The target is the SH2 domain of mouse SH2 domain-containing adapter protein D, a member of a domain family known for recognizing phosphotyrosine. The site centers on an exposed strand edge, with an arginine-rich patch on one side and a partly hydrophobic surface framed by loops on the other.

Target sequence: WFHGPLSRAEAENLLSLCKEGSYLVRLSETRAQDCILSLRSNQGSMHLKFARTRENQVVLGQHSGPFPSIPELVLHYSARPLPVQGAEHLALLYPV

Starting minibinder, 63 residues: GNPVIEELTREEYIEAIGEPVEEDSPPHTFIEFLPDGGVTVYRHRNKRFTRLTFKTEADFLAQ

In silico complex, binder last:
Amino acid sequence: WFHGPLSRAEAENLLSLCKEGSYLVRLSETRAQDCILSLRSNQGSMHLKFARTRENQVVLGQHSGPFPSIPELVLHYSARPLPVQGAEHLALLYPV
Amino acid sequence: GNPVIEELTREEYIEAIGEPVEEDSPPHTFIEFLPDGGVTVYRHRNKRFTRLTFKTEADFLAQ
């Protein structure tokens, strides 16, 4: 599910073939150090930029827990709804 | 609290998200959590390009 550098349009092309709950992680081509979680919903594609704490842990805003790494964050939300508006019914179910 | 809602031109939206997009592109949403605790949401749907700015993440989640 980790793709390295991948544009939004390329990510959306991959996800358009997939069902809701399909996801990938990519590096932004325009913001060279940003990691982005891209997921398929029935309302269209969603793109969430990961953030890092001062301790270099990974979050999706202040209401996600901090995680030591992106793989651990992804594992956590494979069984739990995402803590974001518009994706409260989605978990990271199907790696692409 | 309610977000500040701004309609953007396609060119302004491209500059903000840093990627090309067409008016007939598939619908999508970008979510960016800001260091100050706010949230910016970029939404493209129905040939419209919208920026929503929430002062706090709590305001964002209450929607």

All structures and binding outcomes here are computed predictions, not measurements.

In the starting model, binder Thr29 and Ile31 pair with the backbone of target Ser45, His47 and Lys49. Binder Glu19 meets target Arg8 and Arg26, while the binder's second helix lies against the loops opposite. Every mutation is in the binder, and each mutant is compared with the parent sequence, meaning the best design so far.

What happens with Ala16→Leu, Glu57→Lys and Gln63→Ala? The Ala16 backbone hydrogen-bonds to target Arg31, Glu57 packs and hydrogen-bonds against the target's Gly61–His63 loop, and Gln63 rests on target Gln85. The mutant ranks far lower and cannot be placed reliably on the target. Lysine cannot accept hydrogen bonds as glutamate does, which is one possible cause.

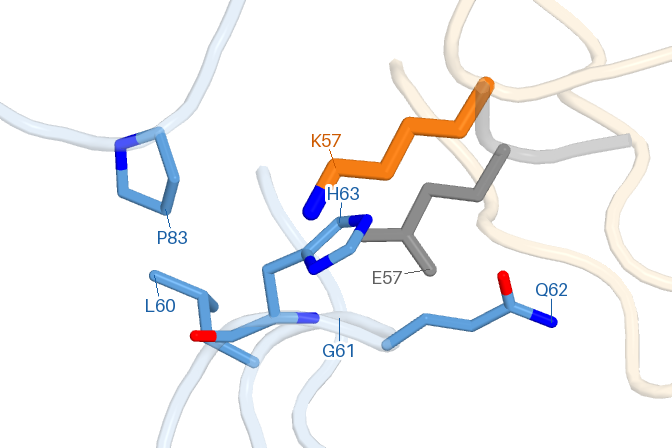
Glu57→Lys beside target Gly61, Gln62 and His63, with the old side chain gray, the new one orange and target residues blue. Throughout, dashed lines are the polar contacts of just the one model drawn; the text counts only contacts that most of the models share.

How about Pro27→Asp, His28→Tyr and Glu57→Tyr? Pro27 makes a backbone bond with target Ser45, His28 leans on target Arg8, and Glu57 holds the target's His63 loop. This combination is expected to reduce affinity greatly. Its binding geometry is uncertain, so no contact explains the loss.

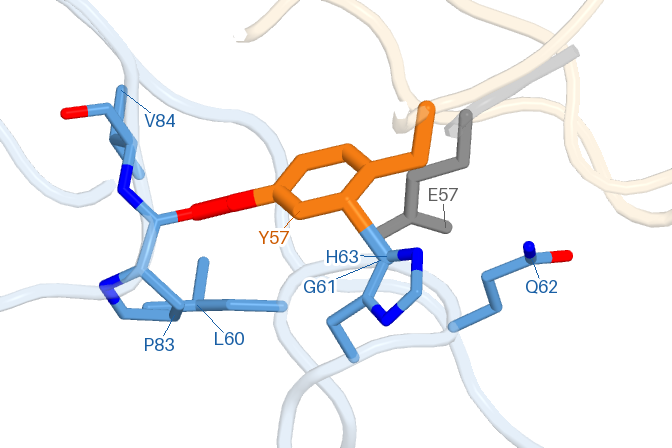
Glu57→Tyr near target Gln62, His63 and Pro83.

Does Glu57→Tyr fare differently alongside Pro27→Leu and Gln63→Thr? The original residues touch the target's His63 loop, Ser45 and Gln85, respectively. The mutant ranks lower, though less drastically, again without a dependable bound model. The loss of Glu57 is the common thread so far, but it has not been tested alone.

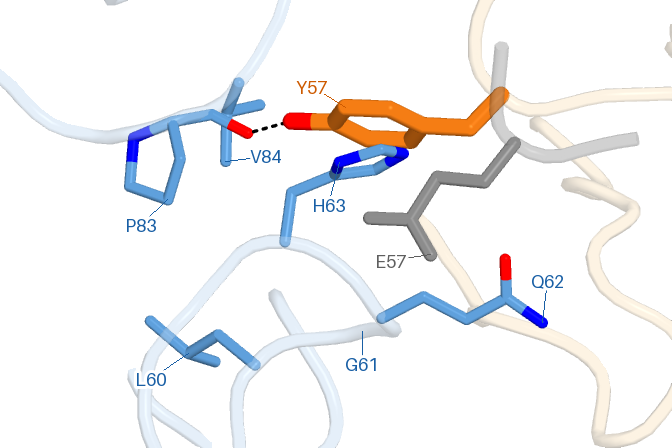
Glu57→Tyr with target Leu60 through His63, Pro83 and Val84.

What if Glu57 stays, and the mutations are Phe30→Leu, Arg43→His and Phe60→Thr? Phe30 lies against target Arg8 and His47, Arg43 grazes target Gln85, and Phe60 covers target Val84 and Gln85. Predicted affinity is reduced. No clear complex emerges, but shrinking two aromatic side chains plausibly costs packing.

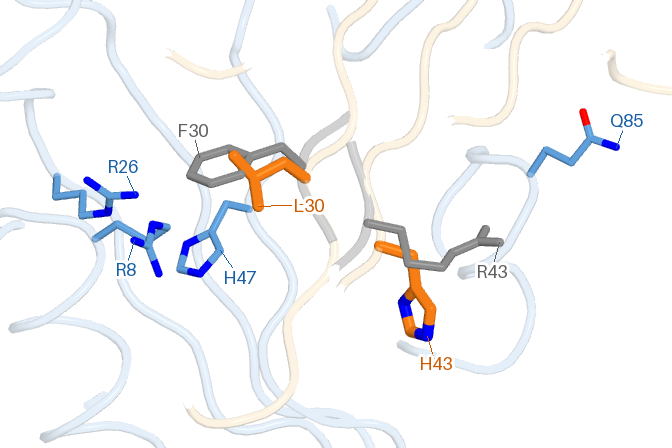
Phe30→Leu and Arg43→His with target Arg8, Arg26, His47 and Gln85.

Where would you rank His28→Tyr, Thr29→Lys and Glu57→Tyr? His28 contacts target Arg8, Thr29 pairs with the target strand, and Glu57 bonds to target Gln62 and His63. The answer is far lower than the parent sequence. With the binder's placement unresolved, the three effects cannot be separated.

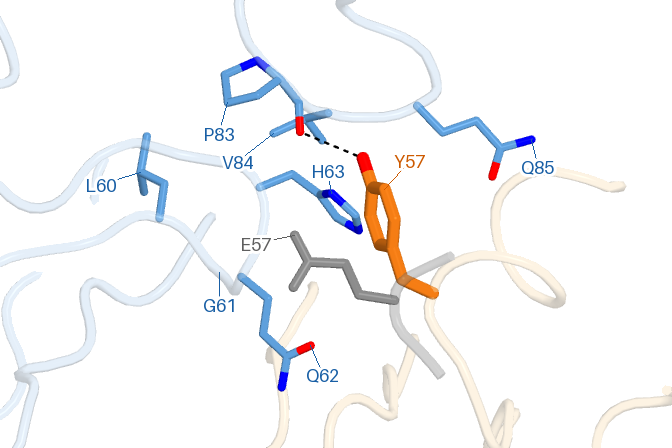
Glu57→Tyr amid target Gln62, His63, Val84 and Gln85.

What, then, does His28→Tyr do alone, replacing the ring that rests on target Arg8? It is expected to reduce affinity sharply, and here a single mutation is responsible. The model settles on no trustworthy arrangement; perhaps the larger ring is hard to accommodate with its present neighbors.

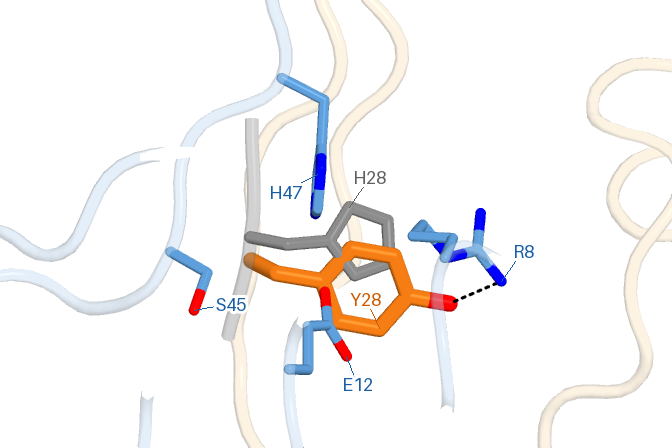
His28→Tyr near target Arg8, Glu12, Ser45 and His47.

What follows from Ile31→Lys, Phe33→Tyr and Arg43→Ile? Ile31 pairs with the target strand and contacts its Leu48, Phe33 sits on target Leu60, Gly61 and Val84, and Arg43 skims target Gln85. This mutant ranks far lower, with no well-defined binding mode. Putting a charge and a hydroxyl against a hydrophobic patch is a likely liability.

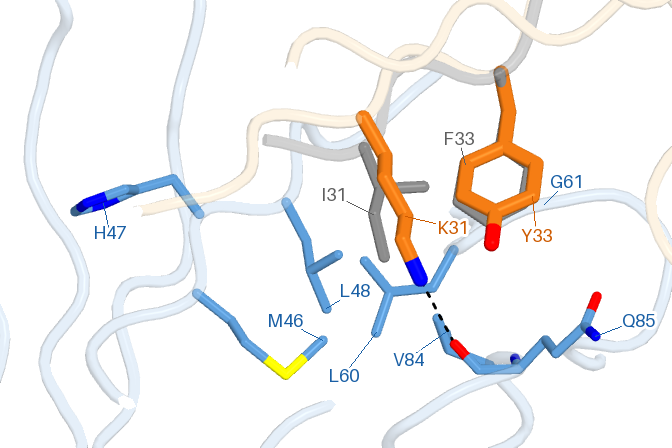
Ile31→Lys and Phe33→Tyr with target Leu48, Leu60 and Val84.

How does the design respond to Arg43→Tyr, Glu57→Ser and Leu61→Pro? Arg43 is at the fringe by target Gln85, Glu57 holds the target's His63 loop, and Leu61 contacts target His63 and Val84. Expected affinity falls steeply. The complex is too uncertain to read, though proline could disturb the second helix and serine lacks glutamate's reach.

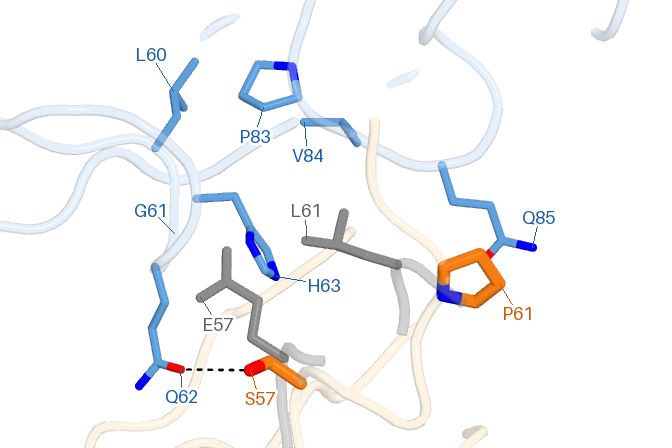
Glu57→Ser and Leu61→Pro beside target Gln62, His63 and Val84.

And Phe33→Tyr, Gly37→His and Glu57→Arg? All three positions face one target loop, Phe33 at its Leu60 and Gly61, Gly37 faintly at its Gln62, and Glu57 along its Gly61–His63 stretch. The mutant ranks lower and has no convincing placement. Charge reversal or the added hydroxyl might contribute.

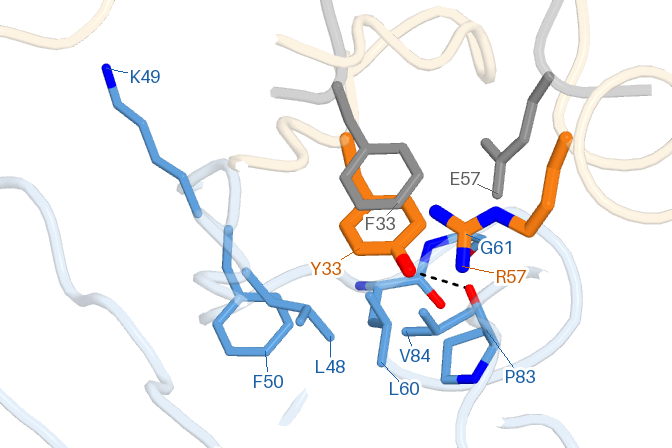
Phe33→Tyr and Glu57→Arg with target Leu48, Leu60, Gly61 and Val84.

What would you expect of Pro27→Met, His28→Tyr and Phe30→Ser? Pro27 bonds to the backbone of target Ser45, both rings touch target Arg8, and Phe30 also meets target His47. The result ranks far lower, so the starting design remains the parent sequence. New contacts cannot be assigned, but serine probably leaves a gap, and Tyr28 is already costly alone.

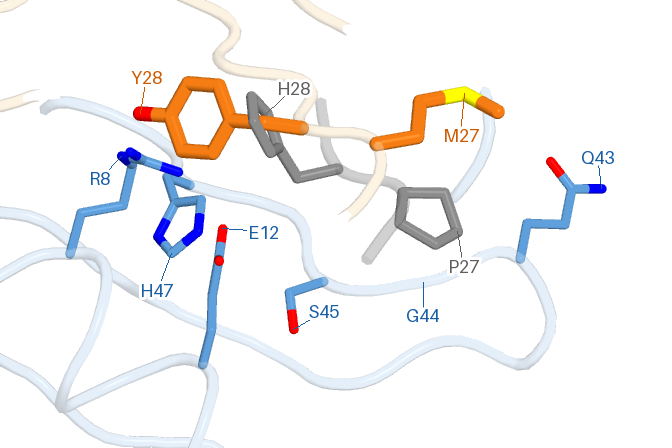
His28→Tyr and Pro27→Met near target Arg8, Glu12, Gln43 and Ser45.

What about Pro20→Ser, His28→Tyr and Thr29→Arg? The Pro20 backbone and His28 ring both engage target Arg8, while Thr29 pairs with target Ser45 and His47. This mutant ranks higher and becomes the parent sequence.

Ser20 and Arg29 keep the old backbone bonds. Tyr28 nestles among target Arg8, Glu12, Ser45 and His47, and Arg29 adds packing on target Met46 and hydrogen bonds to target Gln85. The salt bridge to target Arg8 passes from binder Glu19 to Glu22, and binder Phe30 trades target Arg8 for Ile36. Binder Glu15 gains a backbone bond to target Arg31, while binder Pro27 loses its own to target Ser45. Since Tyr28 alone ranks far lower, Ser20, Arg29 or both apparently accommodate it or outweigh its cost.

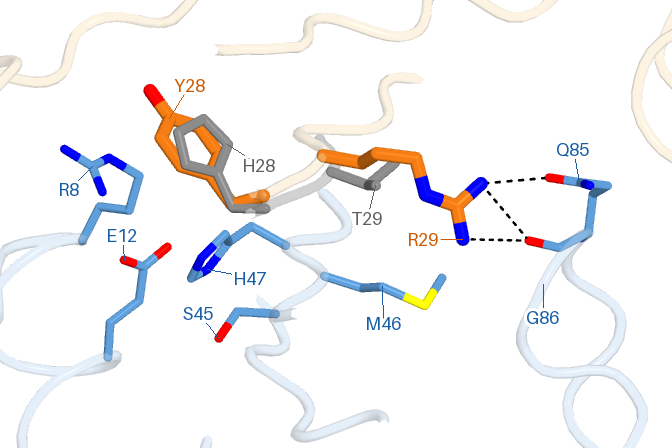
Thr29→Arg and His28→Tyr with target Arg8, Glu12, Met46, His47 and Gln85.

Do Tyr13→Phe, Asp36→Asn and Arg45→Ile matter, when none of these positions steadily touches the target in the new parent sequence? They are expected to enhance affinity, and all are carried forward. The replacements make no lasting contact either, although binder Pro27 regains its bond with target Ser45. Direct contacts do not explain the gain, which may come through the binder's own fold.

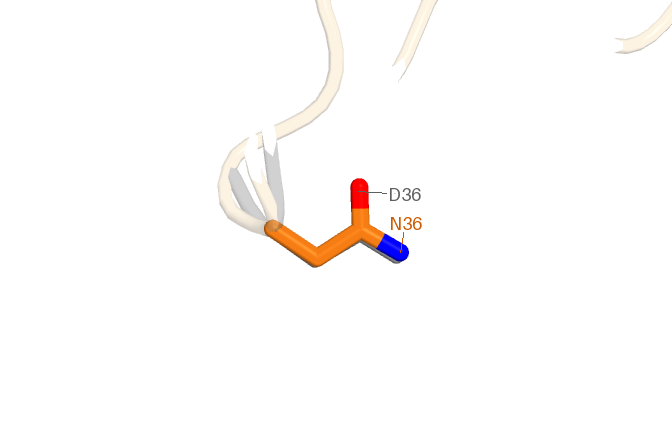
Asp36→Asn, with no target residue near enough to draw.

What comes of Glu15→Gln, Glu32→Tyr and Glu57→Lys? The Glu15 backbone bonds to target Arg31, Glu32 forms a salt bridge with target Lys49, and Glu57 holds the target's His63 loop. The mutant ranks far lower. Gln15 keeps its bond, but Tyr32 merely rests on target Lys49, and Lys57 only brushes target His63 and Pro83. Binder Ile31 also loses its backbone bond to target Lys49, and binder Leu61 leaves target His63. Removing the carboxylates at 32 and 57 seems to loosen both strand and helix.

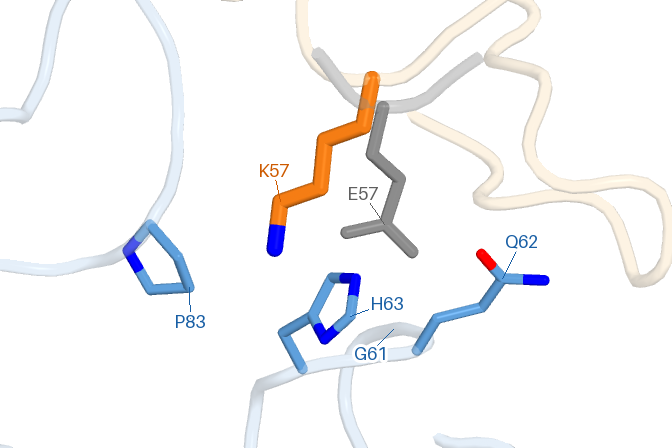
Glu57→Lys beside target Gly61, Gln62, His63 and Pro83.

How do Glu19→Pro, Phe33→Asn and Leu61→Phe compare? Glu19 engages target Arg8 and Arg26, Phe33 covers target Leu48, Leu60 and Gly61, and Leu61 meets target His63 and Val84. A large reduction in affinity is predicted, and the binder finds no definite seat. Giving up a salt bridge and a hydrophobic ring together could account for it.

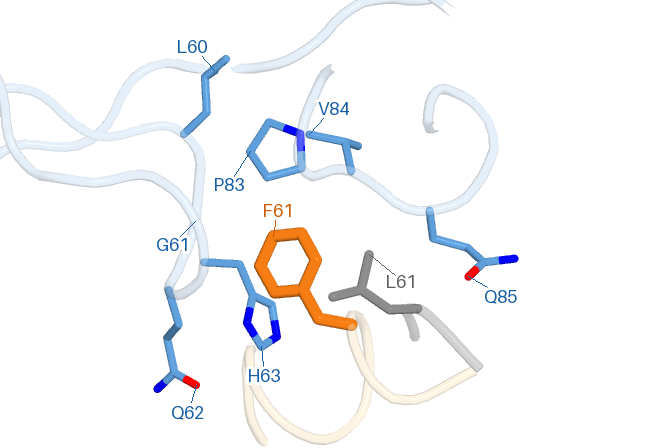
Leu61→Phe near target His63, Pro83 and Val84.

Suppose the mutations are Gly18→Lys, Tyr28→His and Phe30→Trp: what then? The Gly18 backbone bonds to target Thr30, Tyr28 lies by target Arg8 and Glu12, and Phe30 contacts target Ile36 and His47. This mutant ranks far lower, with its orientation in doubt. Histidine may now underfill its place, tryptophan may crowd, or the loop may need glycine's flexibility.

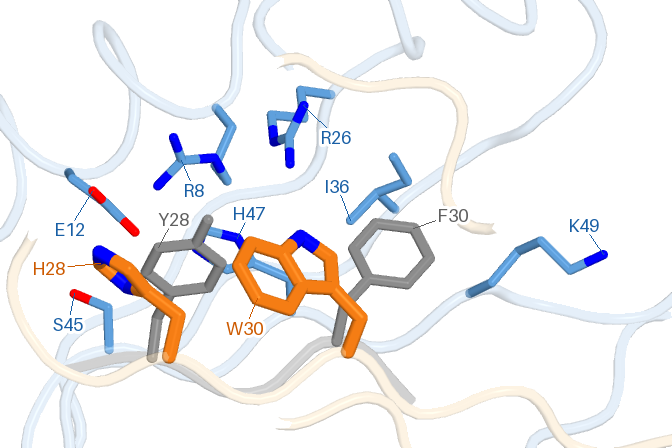
Tyr28→His and Phe30→Trp with target Arg8, Glu12, Ile36 and His47.

Which way do Glu19→Val, Arg29→Phe and Phe30→Met move the design? Glu19 bridges to target Arg26, Arg29 pairs with the target strand and reaches its Met46 and Gln85, and Phe30 lies on target Ile36 and His47. They are expected to reduce affinity substantially. No reliable structure shows why, but valine and phenylalanine cannot make the polar side-chain bonds they replace.

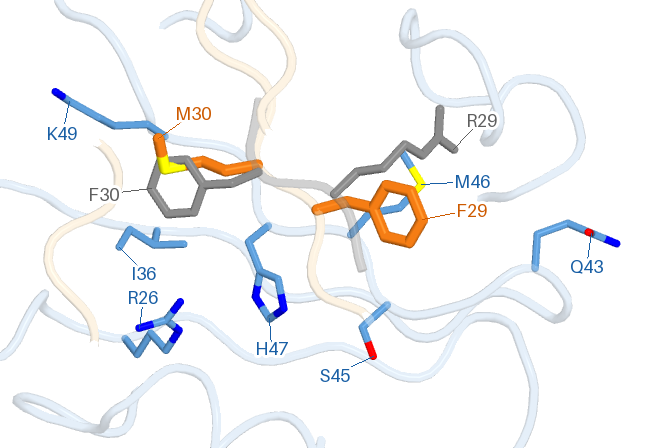
Arg29→Phe and Phe30→Met, overlaid on the parent's pose, with target Ile36, Met46 and His47.

What is the effect of Ala16→Tyr, Pro26→His and Glu57→Leu? Ala16 bonds through its backbone to target Arg31, Pro26 just reaches target Glu12, and Glu57 hydrogen-bonds to target Gln62 and His63. The mutant ranks far lower. Tyr16 and His26 preserve the old contacts, whereas Leu57 keeps only packing against target His63. Binder Tyr28 and Phe30 gain contacts, but binder Glu19, Pro27 and Leu61 lose some. The missing hydrogen bonds at position 57 are the likeliest cause, though not an isolated one.

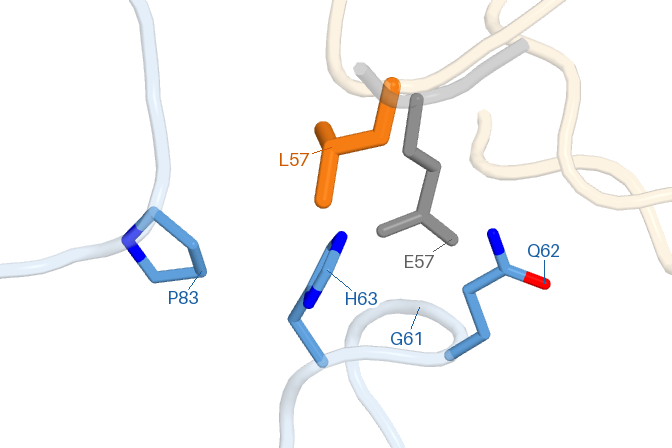
Glu57→Leu against target Gly61, Gln62, His63 and Pro83.

What does Glu22→Tyr do by itself, at the loop residue that forms a salt bridge with target Arg8? Predicted affinity drops markedly, and the bound arrangement becomes uncertain. A neutral ring cannot supply that charge pair, which suggests that the bridge helps anchor the binder's loop.

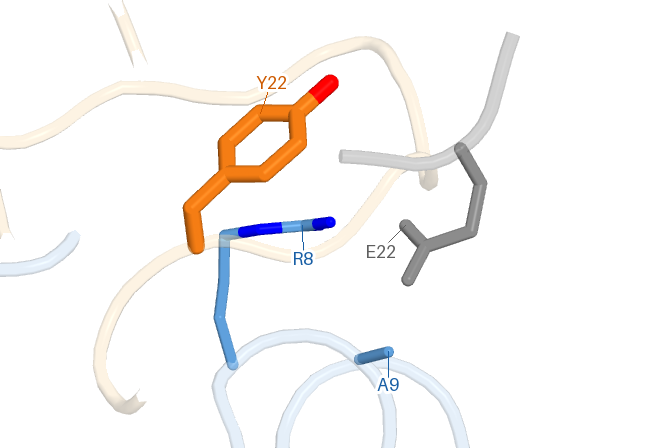
Glu22→Tyr, overlaid on the parent's pose, near target Arg8 and Ala9.

And what does Phe60→Tyr do by itself, where the ring covers target Val84 and Gln85? It ranks higher and is kept. Tyr60 retains that packing and adds a hydrogen bond to the backbone of target Gln85. Binder Arg29 gains a bond to the backbone of target Gln43, while binder Ile31 takes over its contact with target Met46. The hydroxyl probably helps because it finds a partner without sacrificing the ring's fit.

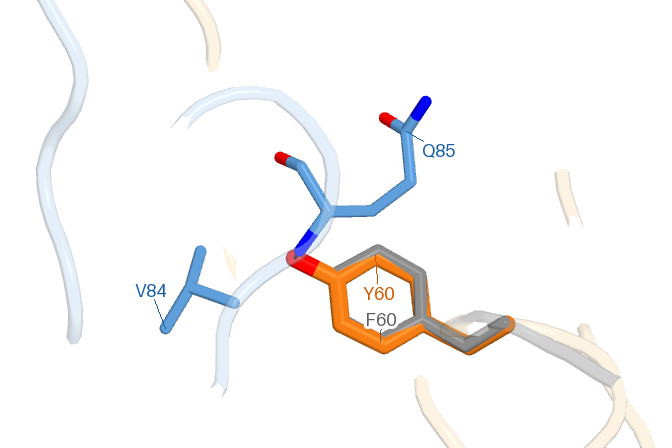
Phe60→Tyr beside target Val84 and Gln85.

This last mutant is the best overall and ranks far higher than the start. It carries Tyr13→Phe, Pro20→Ser, His28→Tyr, Thr29→Arg, Asp36→Asn, Arg45→Ile and Phe60→Tyr.

Final sequence: GNPVIEELTREEFIEAIGESVEEDSPPYRFIEFLPNGGVTVYRHINKRFTRLTFKTEADYLAQ

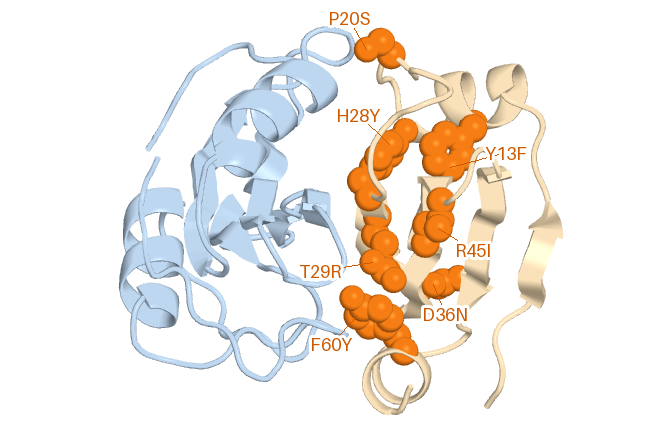
The final complex, with the target pale blue, the binder pale orange and side chains that differ from the start as orange spheres.

So what does this target want? The predictions favor a binder strand paired with target Ser45, His47 and Lys49, with hydrophobic Phe30, Ile31 and Phe33 covering target Ile36, Leu48 and Leu60. Around it they favor acidic side chains: Glu19 for target Arg26, Glu22 for target Arg8, Glu32 for target Lys49, and Glu57 for the target's Gly61–His63 loop. On the binder's second helix, Leu61 and a hydrogen-bonding Tyr60 suit the surface around target Val84. Binder Tyr28 is favored only in the company of Ser20 and Arg29.

The predictions argue against removing those acids, shrinking the interface rings, making the hydrophobic strand positions polar, or putting proline in the second helix. The evidence is most direct for binder Glu22, Tyr60 and the context dependence of Tyr28; the rest is inferred from mutations made in groups.